# Designing a nanobody against a bacterial DUF885 domain-containing protein

The target is a bacterial DUF885 domain-containing protein.

Target sequence: MSHKIGQLTILRLREKARAELGPKFDIRAFHDEVLGAGALPMDVFEQRINSWIDRVKRGANTASG

Starting nanobody, numbered sequentially along the chain rather than by an antibody scheme: EVQLVESGGGLVQPGGSLTLSCAASGFTVSDAIVAWYRQAPGKKRELVAGVFDEDEPVYMDSVKGRFTISRDNAKNSVYLQMNSLRAEDTAVYYCAALDLGETIRTYWGQGTLVTVSS

Computed backbone of the complex, before any changes:
């Protein structure tokens, strides 16, 4: 699997987060989720980021935990 | 193997400048997502600046206009130019790179200490 596919996936998730979170989107928080995920397969990583987006959207901005 | 080596840290007076360097091996910086993080004593590590493959950097609010991230593809290195330093910038600065192969994995350097003090 090429690094280009991974780069495109990360960029797609960033734009999804920006669109769905609007004013709640914080690029720093997105970077933290991306870089802090540990070693994950790409599809699990994508699911993790989508779950994070849903949590922030529900008003749990960087949630207390 | 992937390796990130930071350098350029040190003691500097408020208002001063430093340039941090991160020499990468085992991957090409132009193909990766790279970032600088910092960790002050007793605080969580935080993003300072990051560069995606689109070549548009992002910065934390408190460093915008003072810090500049850049890449030198010929030297396979990433830099952080830090100007107008303040005591609050005191931290260990880490270079990080995101490996986007079959497994998403983040590599970290050992860190370089920046102390801003009179």
């Amino acid at each position: 699997m090429s690094h280009k596919i991974g780069q495109l996936t990360i960029l797609r998730l960033r734009e999804k987060a920006r669109a769905e979170l609007g004013p709640k989107f914080d690029i720093r928080a997105f970077h933290d989720e991306v870089l802090g995920a540990g070693a994950l397969p790409m599809d699990v990583f994508e699911q993790r980021i989508n779950s994070w987006i849903d949590r922030v959207k529900r008003g749990a901005n960087t949630a207390s935990g | 193997e992937v390796q990130l080596v930071e350098s350029g840290g040190g003691l500097v007076q408020p208002g001063g400048s430093l340039t941090l360097s991160c020499a990468a091996s085992g991957f090409t910086v132009s193909d990766a997502i790279v970032a600088w993080y910092r960790q002050a004593p007793g605080k969580k590590r935080e993003l300072v600046a990051g560069v995606f493959d689109e070549d548009e950097p992002v910065y934390m609010d408190s460093v915008k206009g003072r810090f500049t991230i850049s890449r030198d593809n010929a030297k396979n290195s990433v830099y952080l130019q830090m100007n107008s330093l303040r005591a609050e910038d005191t931290a260990v600065y880490y270079c990080a790179a995101l490996d986007l192969g079959e497994t998403i994995r983040t590599y970290w350097g050992q860190g370089t200490l920046v102390t801003v003090s009179s």

Every structure and every effect on binding described here comes from computation, not from experiment.

## 1. V34L

Changing the binder's V34, in CDR1, to leucine leaves predicted affinity about the same. Neither side chain makes steady contact with the target, so the extra carbon probably has nothing to add. The starting design remains the running best.

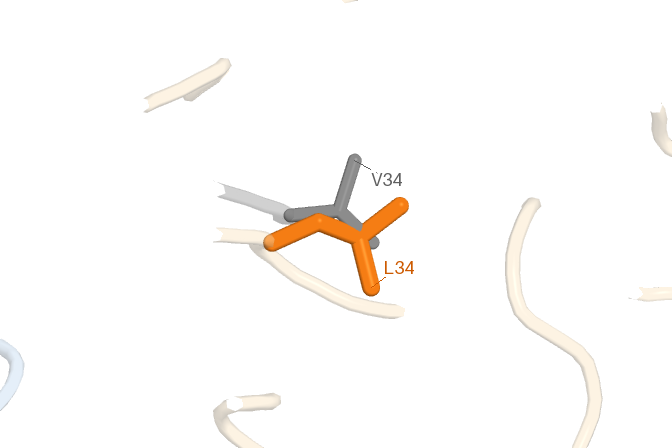
V34L, with the old side chain gray and the new one orange; target residues, blue in close-ups, are too distant to appear here. Here and below, any dashes link polar atoms that lie close in one sampled model; the text counts only contacts that most of the models share.

## 2. F52T and I104Y

Together, F52T in CDR2 and I104Y in CDR3 are predicted to weaken binding, and both are dropped. In the running best, F52 rests against the target's L11, R14, F30 and H31. The binder's I104 meets target M42 and F45 and pairs its backbone with that of L40.

The new design cannot be placed reliably on the target. Threonine may cover too little of the helical surface, or tyrosine may be too bulky for its site.

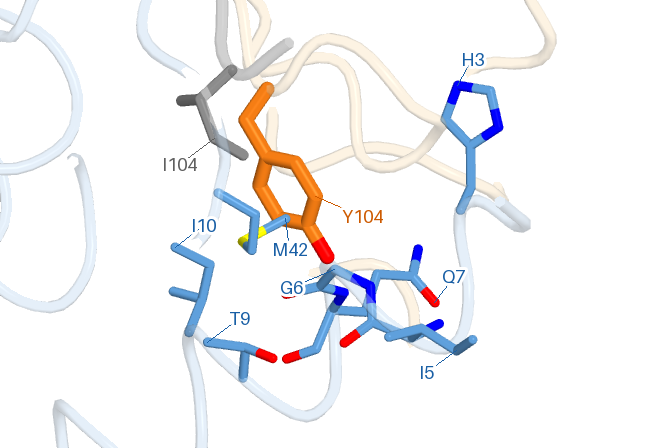
I104Y, overlaid on the earlier design's pose, near target residues including G6, I10 and M42.

## 3. L100T

L100T, in CDR3, is computed to be roughly neutral and is not kept. Leucine lies along the target's H3, G6, Q7 and I10. Threonine retains G6 and I10 and hydrogen-bonds to the backbone of H3, so a polar contact may offset the lost packing.

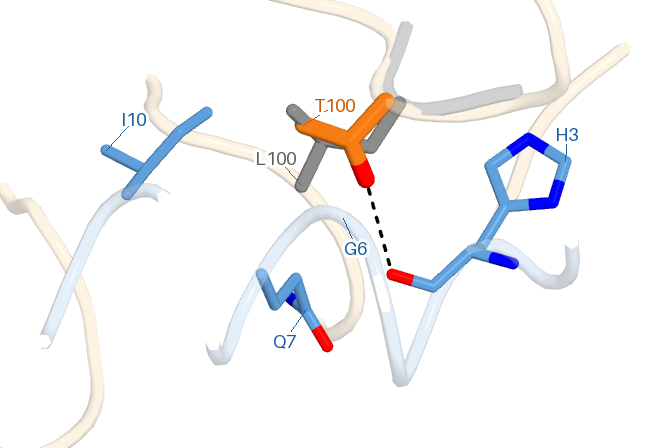
L100T beside target H3, G6, Q7 and I10.

## 4. A35K and L98H

Predicted affinity is lower with A35K in CDR1 and L98H in CDR3, so the running best stands. Both original residues face the target's L35, which A35 grazes and L98 packs against. No dependable complex emerges for the new design. A long charged chain and a polar ring plausibly suit this hydrophobic spot poorly, though their effects cannot be separated.

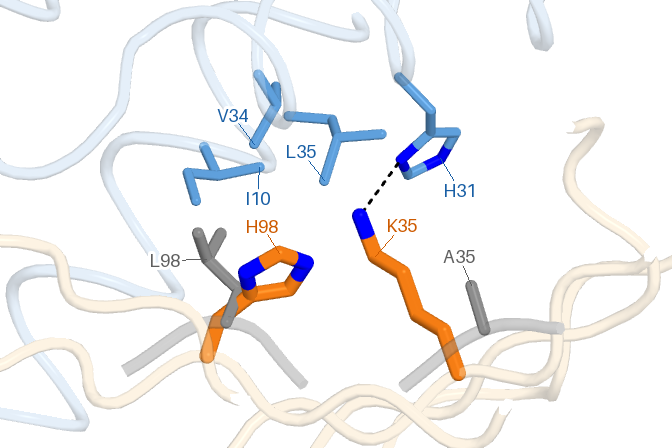
A35K and L98H with target I10, H31, V34 and L35.

## 5. F52N and D99G

The combination of F52N in CDR2 and D99G in CDR3 is computed to be unfavorable and is set aside. It removes the broadly packed aromatic ring along with an aspartate that hydrogen-bonds to target H3. Either loss, or the flexibility of glycine, could matter, but the modelled placement is too uncertain to show new contacts.

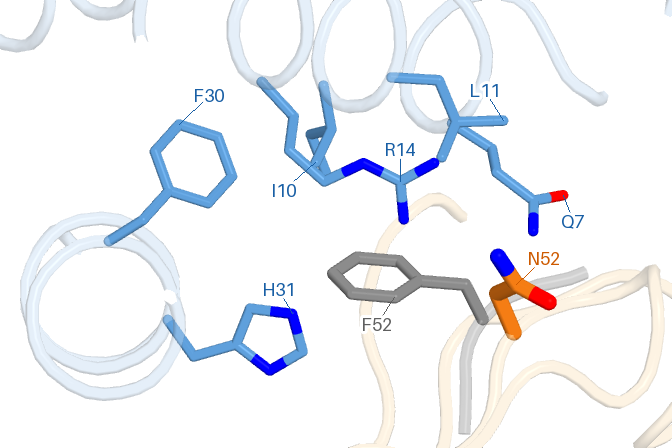
F52N among target residues including L11, R14, F30 and H31.

## 6. D53P and L98A

With D53P in CDR2 and L98A in CDR3, predicted affinity is much higher, and this design becomes the running best. Proline touches target Q7, as aspartate does. Where leucine packs against target L35, alanine only brushes V34 and L35.

Contacts also shift elsewhere. The binder's A96 now meets target L35, and its E102 and T106 form backbone-to-backbone hydrogen bonds with target M42 and G38, respectively. Binder I33 loses target I10, and T106 loses its bond to the target's L35 backbone. A smaller residue at 98 may let CDR3 settle along the target's strand, while proline may stiffen CDR2. This comparison cannot divide the credit.

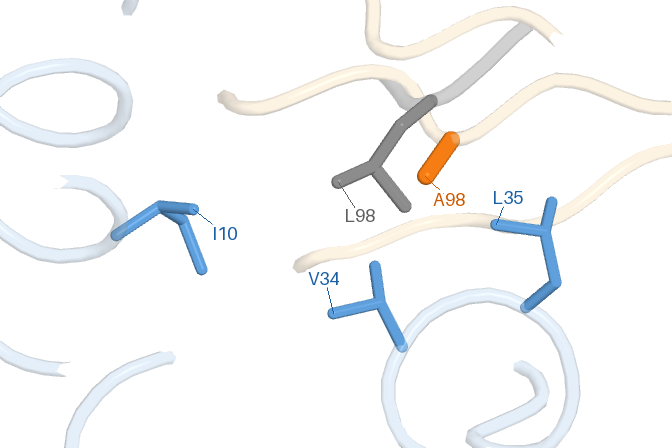
L98A near target I10, V34 and L35.

## 7. P53D and I104P

Reverting to aspartate with P53D while adding I104P is predicted to weaken binding greatly, and neither change is retained. In the running best, P53 contacts target Q7, while I104 contacts target I10, M42 and F45 and bonds to the backbone of L40.

The new design has no reliable binding geometry. Proline lacks a backbone amide hydrogen and fits strands poorly, so it could disrupt the pairing at 104. The reversion at 53 may contribute too.

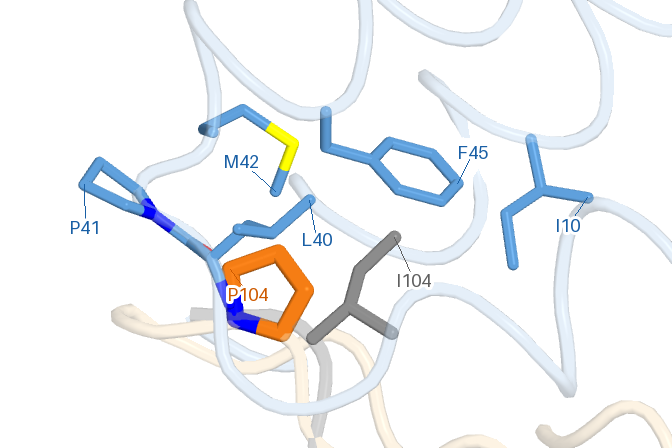
I104P with target I10, L40, P41, M42 and F45.

## 8. V58D

V58D, in CDR2, is computed to be favorable and joins the running best. Valine contacts only target I27, whereas aspartate touches both I27 and H31 and hydrogen-bonds to the latter. The binder's F52 also gains contact with target L11 and I27. A carboxylate is a good acceptor for a histidine ring NH, which likely explains part of the gain.

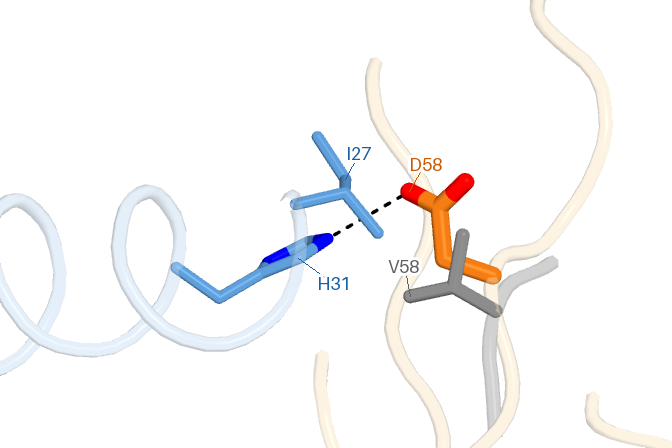
V58D beside target I27 and H31.

## 9. F52Y

Predicted affinity is far lower with F52Y, so phenylalanine stays. Both rings contact the target's I10, L11, R14, I27, F30 and H31, and the only loss is the packing of binder D58 against H31. The contacts scarcely explain so large a drop. One possibility is that the added hydroxyl is buried without a hydrogen-bond partner.

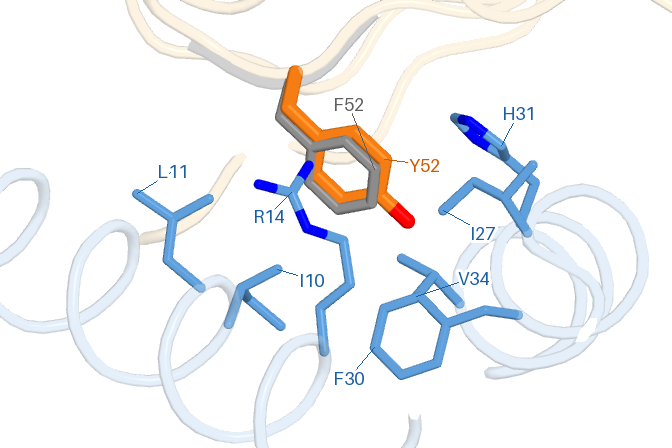
F52Y amid target residues including I10, L11, R14, F30 and H31.

## 10. T106L

The CDR3 change T106L is computed to be strongly unfavorable and is discarded. Threonine packs against target L35 and G38 and makes two hydrogen bonds to the G38 backbone, one through its own backbone. Leucine adds contact with target A37 but loses both bonds. Binder W108 also loses its bond to the target's L35 backbone, and binder I33 parts from target V34. Extra hydrophobic surface apparently cannot replace this polar network.

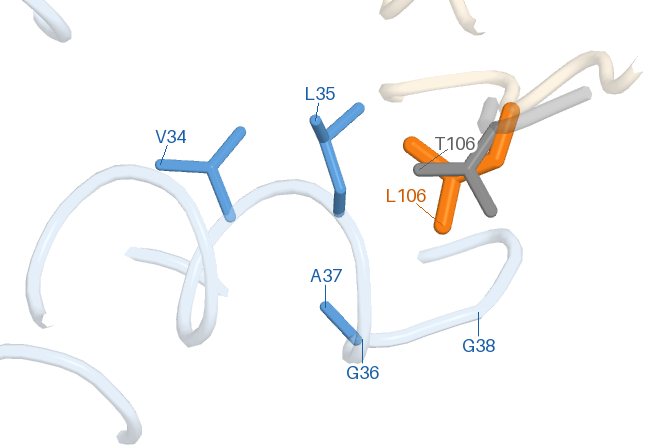
T106L along the target stretch from V34 to G38.

## 11. P53V

P53V is predicted to weaken binding sharply, and proline is retained. Either residue touches target Q7, so the contact differences lie elsewhere. Binder I33 trades target V34 for I10, D58 stops packing against target H31, and T106 loses its backbone pairing with target G38. These scattered effects suggest that proline helps by constraining the loop and thereby the seating of the binder.

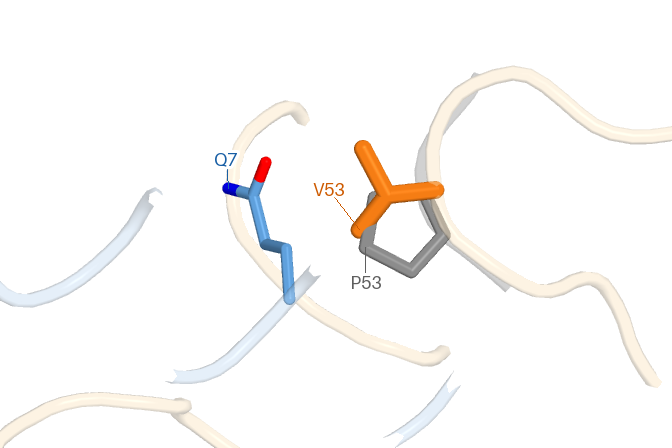
P53V next to target Q7.

## 12. D31I and D58N

D31I in CDR1 together with D58N gives lower predicted affinity, leaving the running best unchanged. The binder's D31 only skims target Q7, while isoleucine reaches target H3. Asparagine at 58 keeps the contact with target I27 and the hydrogen bond to H31, but no longer packs against that histidine. Binder T106 also loses its backbone pairing with target G38. These losses may outweigh the new contact, and either change could be responsible.

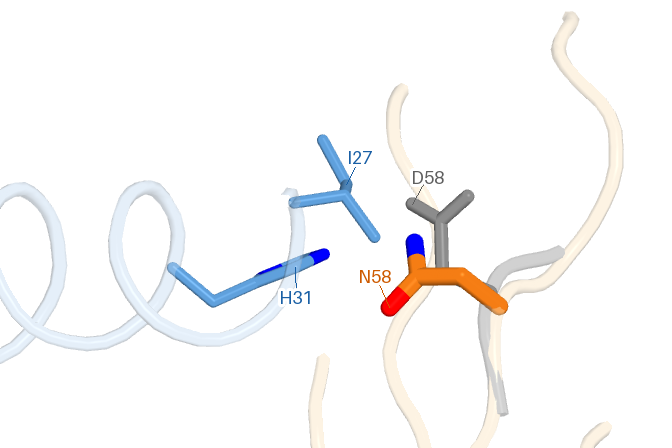
D58N with target I27 and H31.

## 13. I33V

I33V, in CDR1, is predicted to strengthen binding and is carried into the running best. Both side chains contact target V34. With valine, binder A35 packs against target L35, and binder I104 and T106 both reach target A37. Removing one carbon seems to let neighboring surfaces fit more closely.

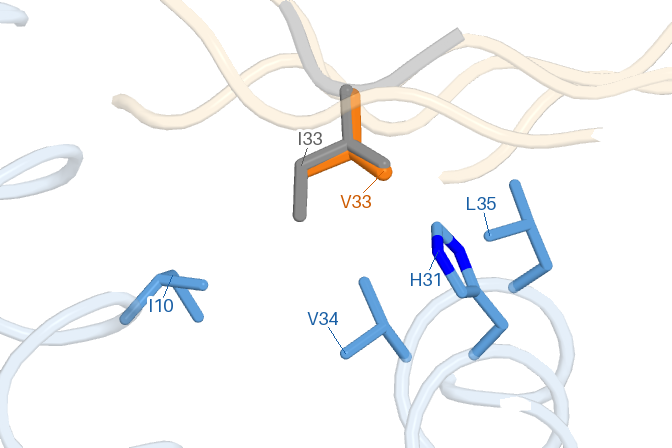
I33V near target I10, H31, V34 and L35.

## 14. E102Y

Predicted affinity is essentially unchanged by E102Y in CDR3, so glutamate remains. The backbone hydrogen bond with target M42 persists. Tyrosine adds contact with target S2, while binder T103 loses target A39. Position 102 appears to act mainly through its backbone, which would explain the tolerance.

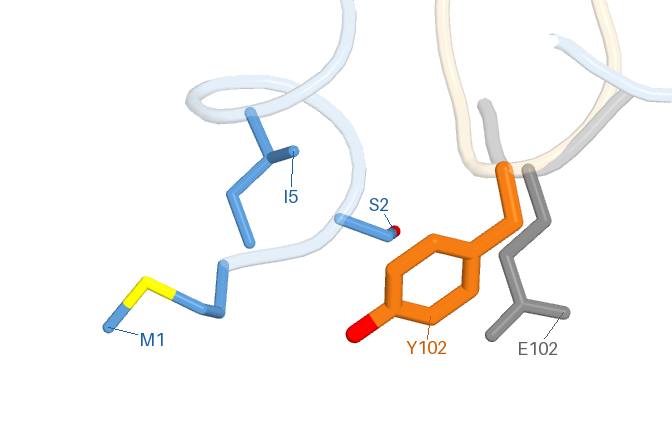
E102Y beside target M1, S2 and I5.

## 15. F52W and T106N

Pairing F52W with T106N is computed to be highly unfavorable, and neither is adopted. Tryptophan exchanges target I27 for V34 and hydrogen-bonds to H31. Asparagine stops packing against target A37 but bonds to the backbones of V34, G36, A37 and G38. Binder A35 loses target L35.

The contacts do not readily account for the result. Larger side chains may crowd these sites, and added hydrogen bonds need not repay the cost of stripping water from polar groups.

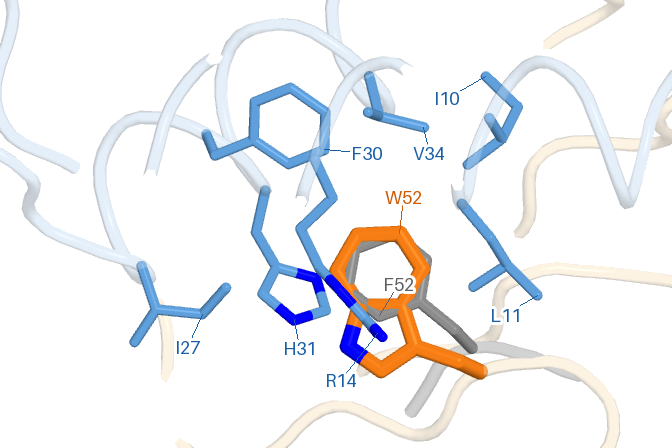
F52W among target residues including I27, F30, H31 and V34.

## 16. D58V and T103Y

The reversion D58V with T103Y in CDR3 makes predicted affinity much lower, so the running best holds. Valine touches target I27 and H31 but cannot supply the hydrogen bond. Tyrosine contacts target L40 and P41, where threonine contacts A39 and L40. Binder I104 gains target V34, while F52 loses target I27 and T106 loses target A37. Design 8 suggests that the reversion bears some of the cost, but tyrosine's share is unknown.

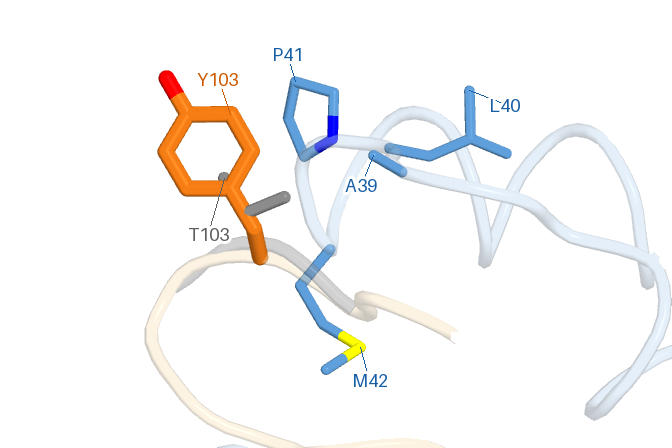
T103Y along target A39, L40, P41 and M42.

## 17. F52R and D58G

F52R and D58G together are predicted to weaken binding severely and are not carried forward. The running best uses both positions to contact target I27 and H31, and the new design yields no trustworthy complex. Arginine would bring positive charge to a largely hydrophobic site near target R14, and glycine would remove the hydrogen bond to H31. Both are plausible causes.

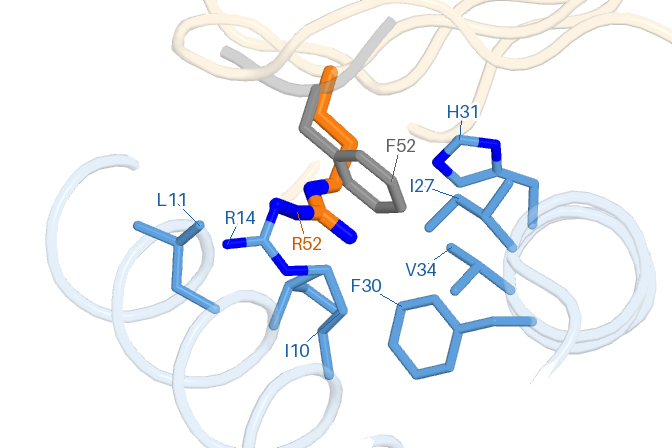
F52R with target residues including I10, R14, I27 and H31.

## What this target wants from a binder

The best overall is design 13, which carries I33V, D53P, V58D and L98A. Its predicted affinity is far higher than that of the starting nanobody, and its interface is modelled with confidence.

Final sequence: EVQLVESGGGLVQPGGSLTLSCAASGFTVSDAVVAWYRQAPGKKRELVAGVFPEDEPDYMDSVKGRFTISRDNAKNSVYLQMNSLRAEDTAVYYCAAADLGETIRTYWGQGTLVTVSS

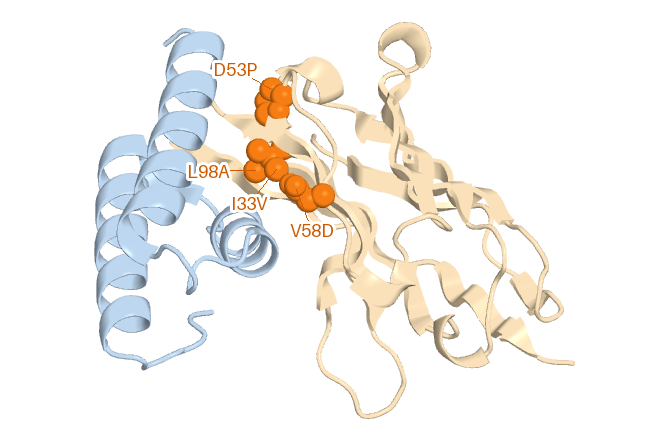
The final complex, with the target pale blue, the binder pale orange and side chains that differ from the start as orange spheres.

Against the target's helices, the predictions favor phenylalanine at binder position 52, proline at 53, and aspartate at 58 to hydrogen-bond with target H31. Binder D55 adds a salt bridge to target R14, and framework residues Y37 and L47 also meet this face, though these three are untested.

Around target V34 and L35, the predictions favor compact nonpolar side chains: valine at binder position 33 and, on less direct evidence, alanine at 35 and 98. Along target G38 to M42, they favor a CDR3 that pairs through the backbones of 102, 104 and 106, with hydrophobic isoleucine at 104 and small, polar threonine at 106. Positions 100 and 102 each tolerate the one alternative tried.

The clearest changes to avoid are tyrosine at 52, valine at 53 and leucine at 106. Paired changes also argue, less directly, against other replacements of F52, polar bulk at 35 and 98, proline or tyrosine at 104, and giving up the aspartate at 58.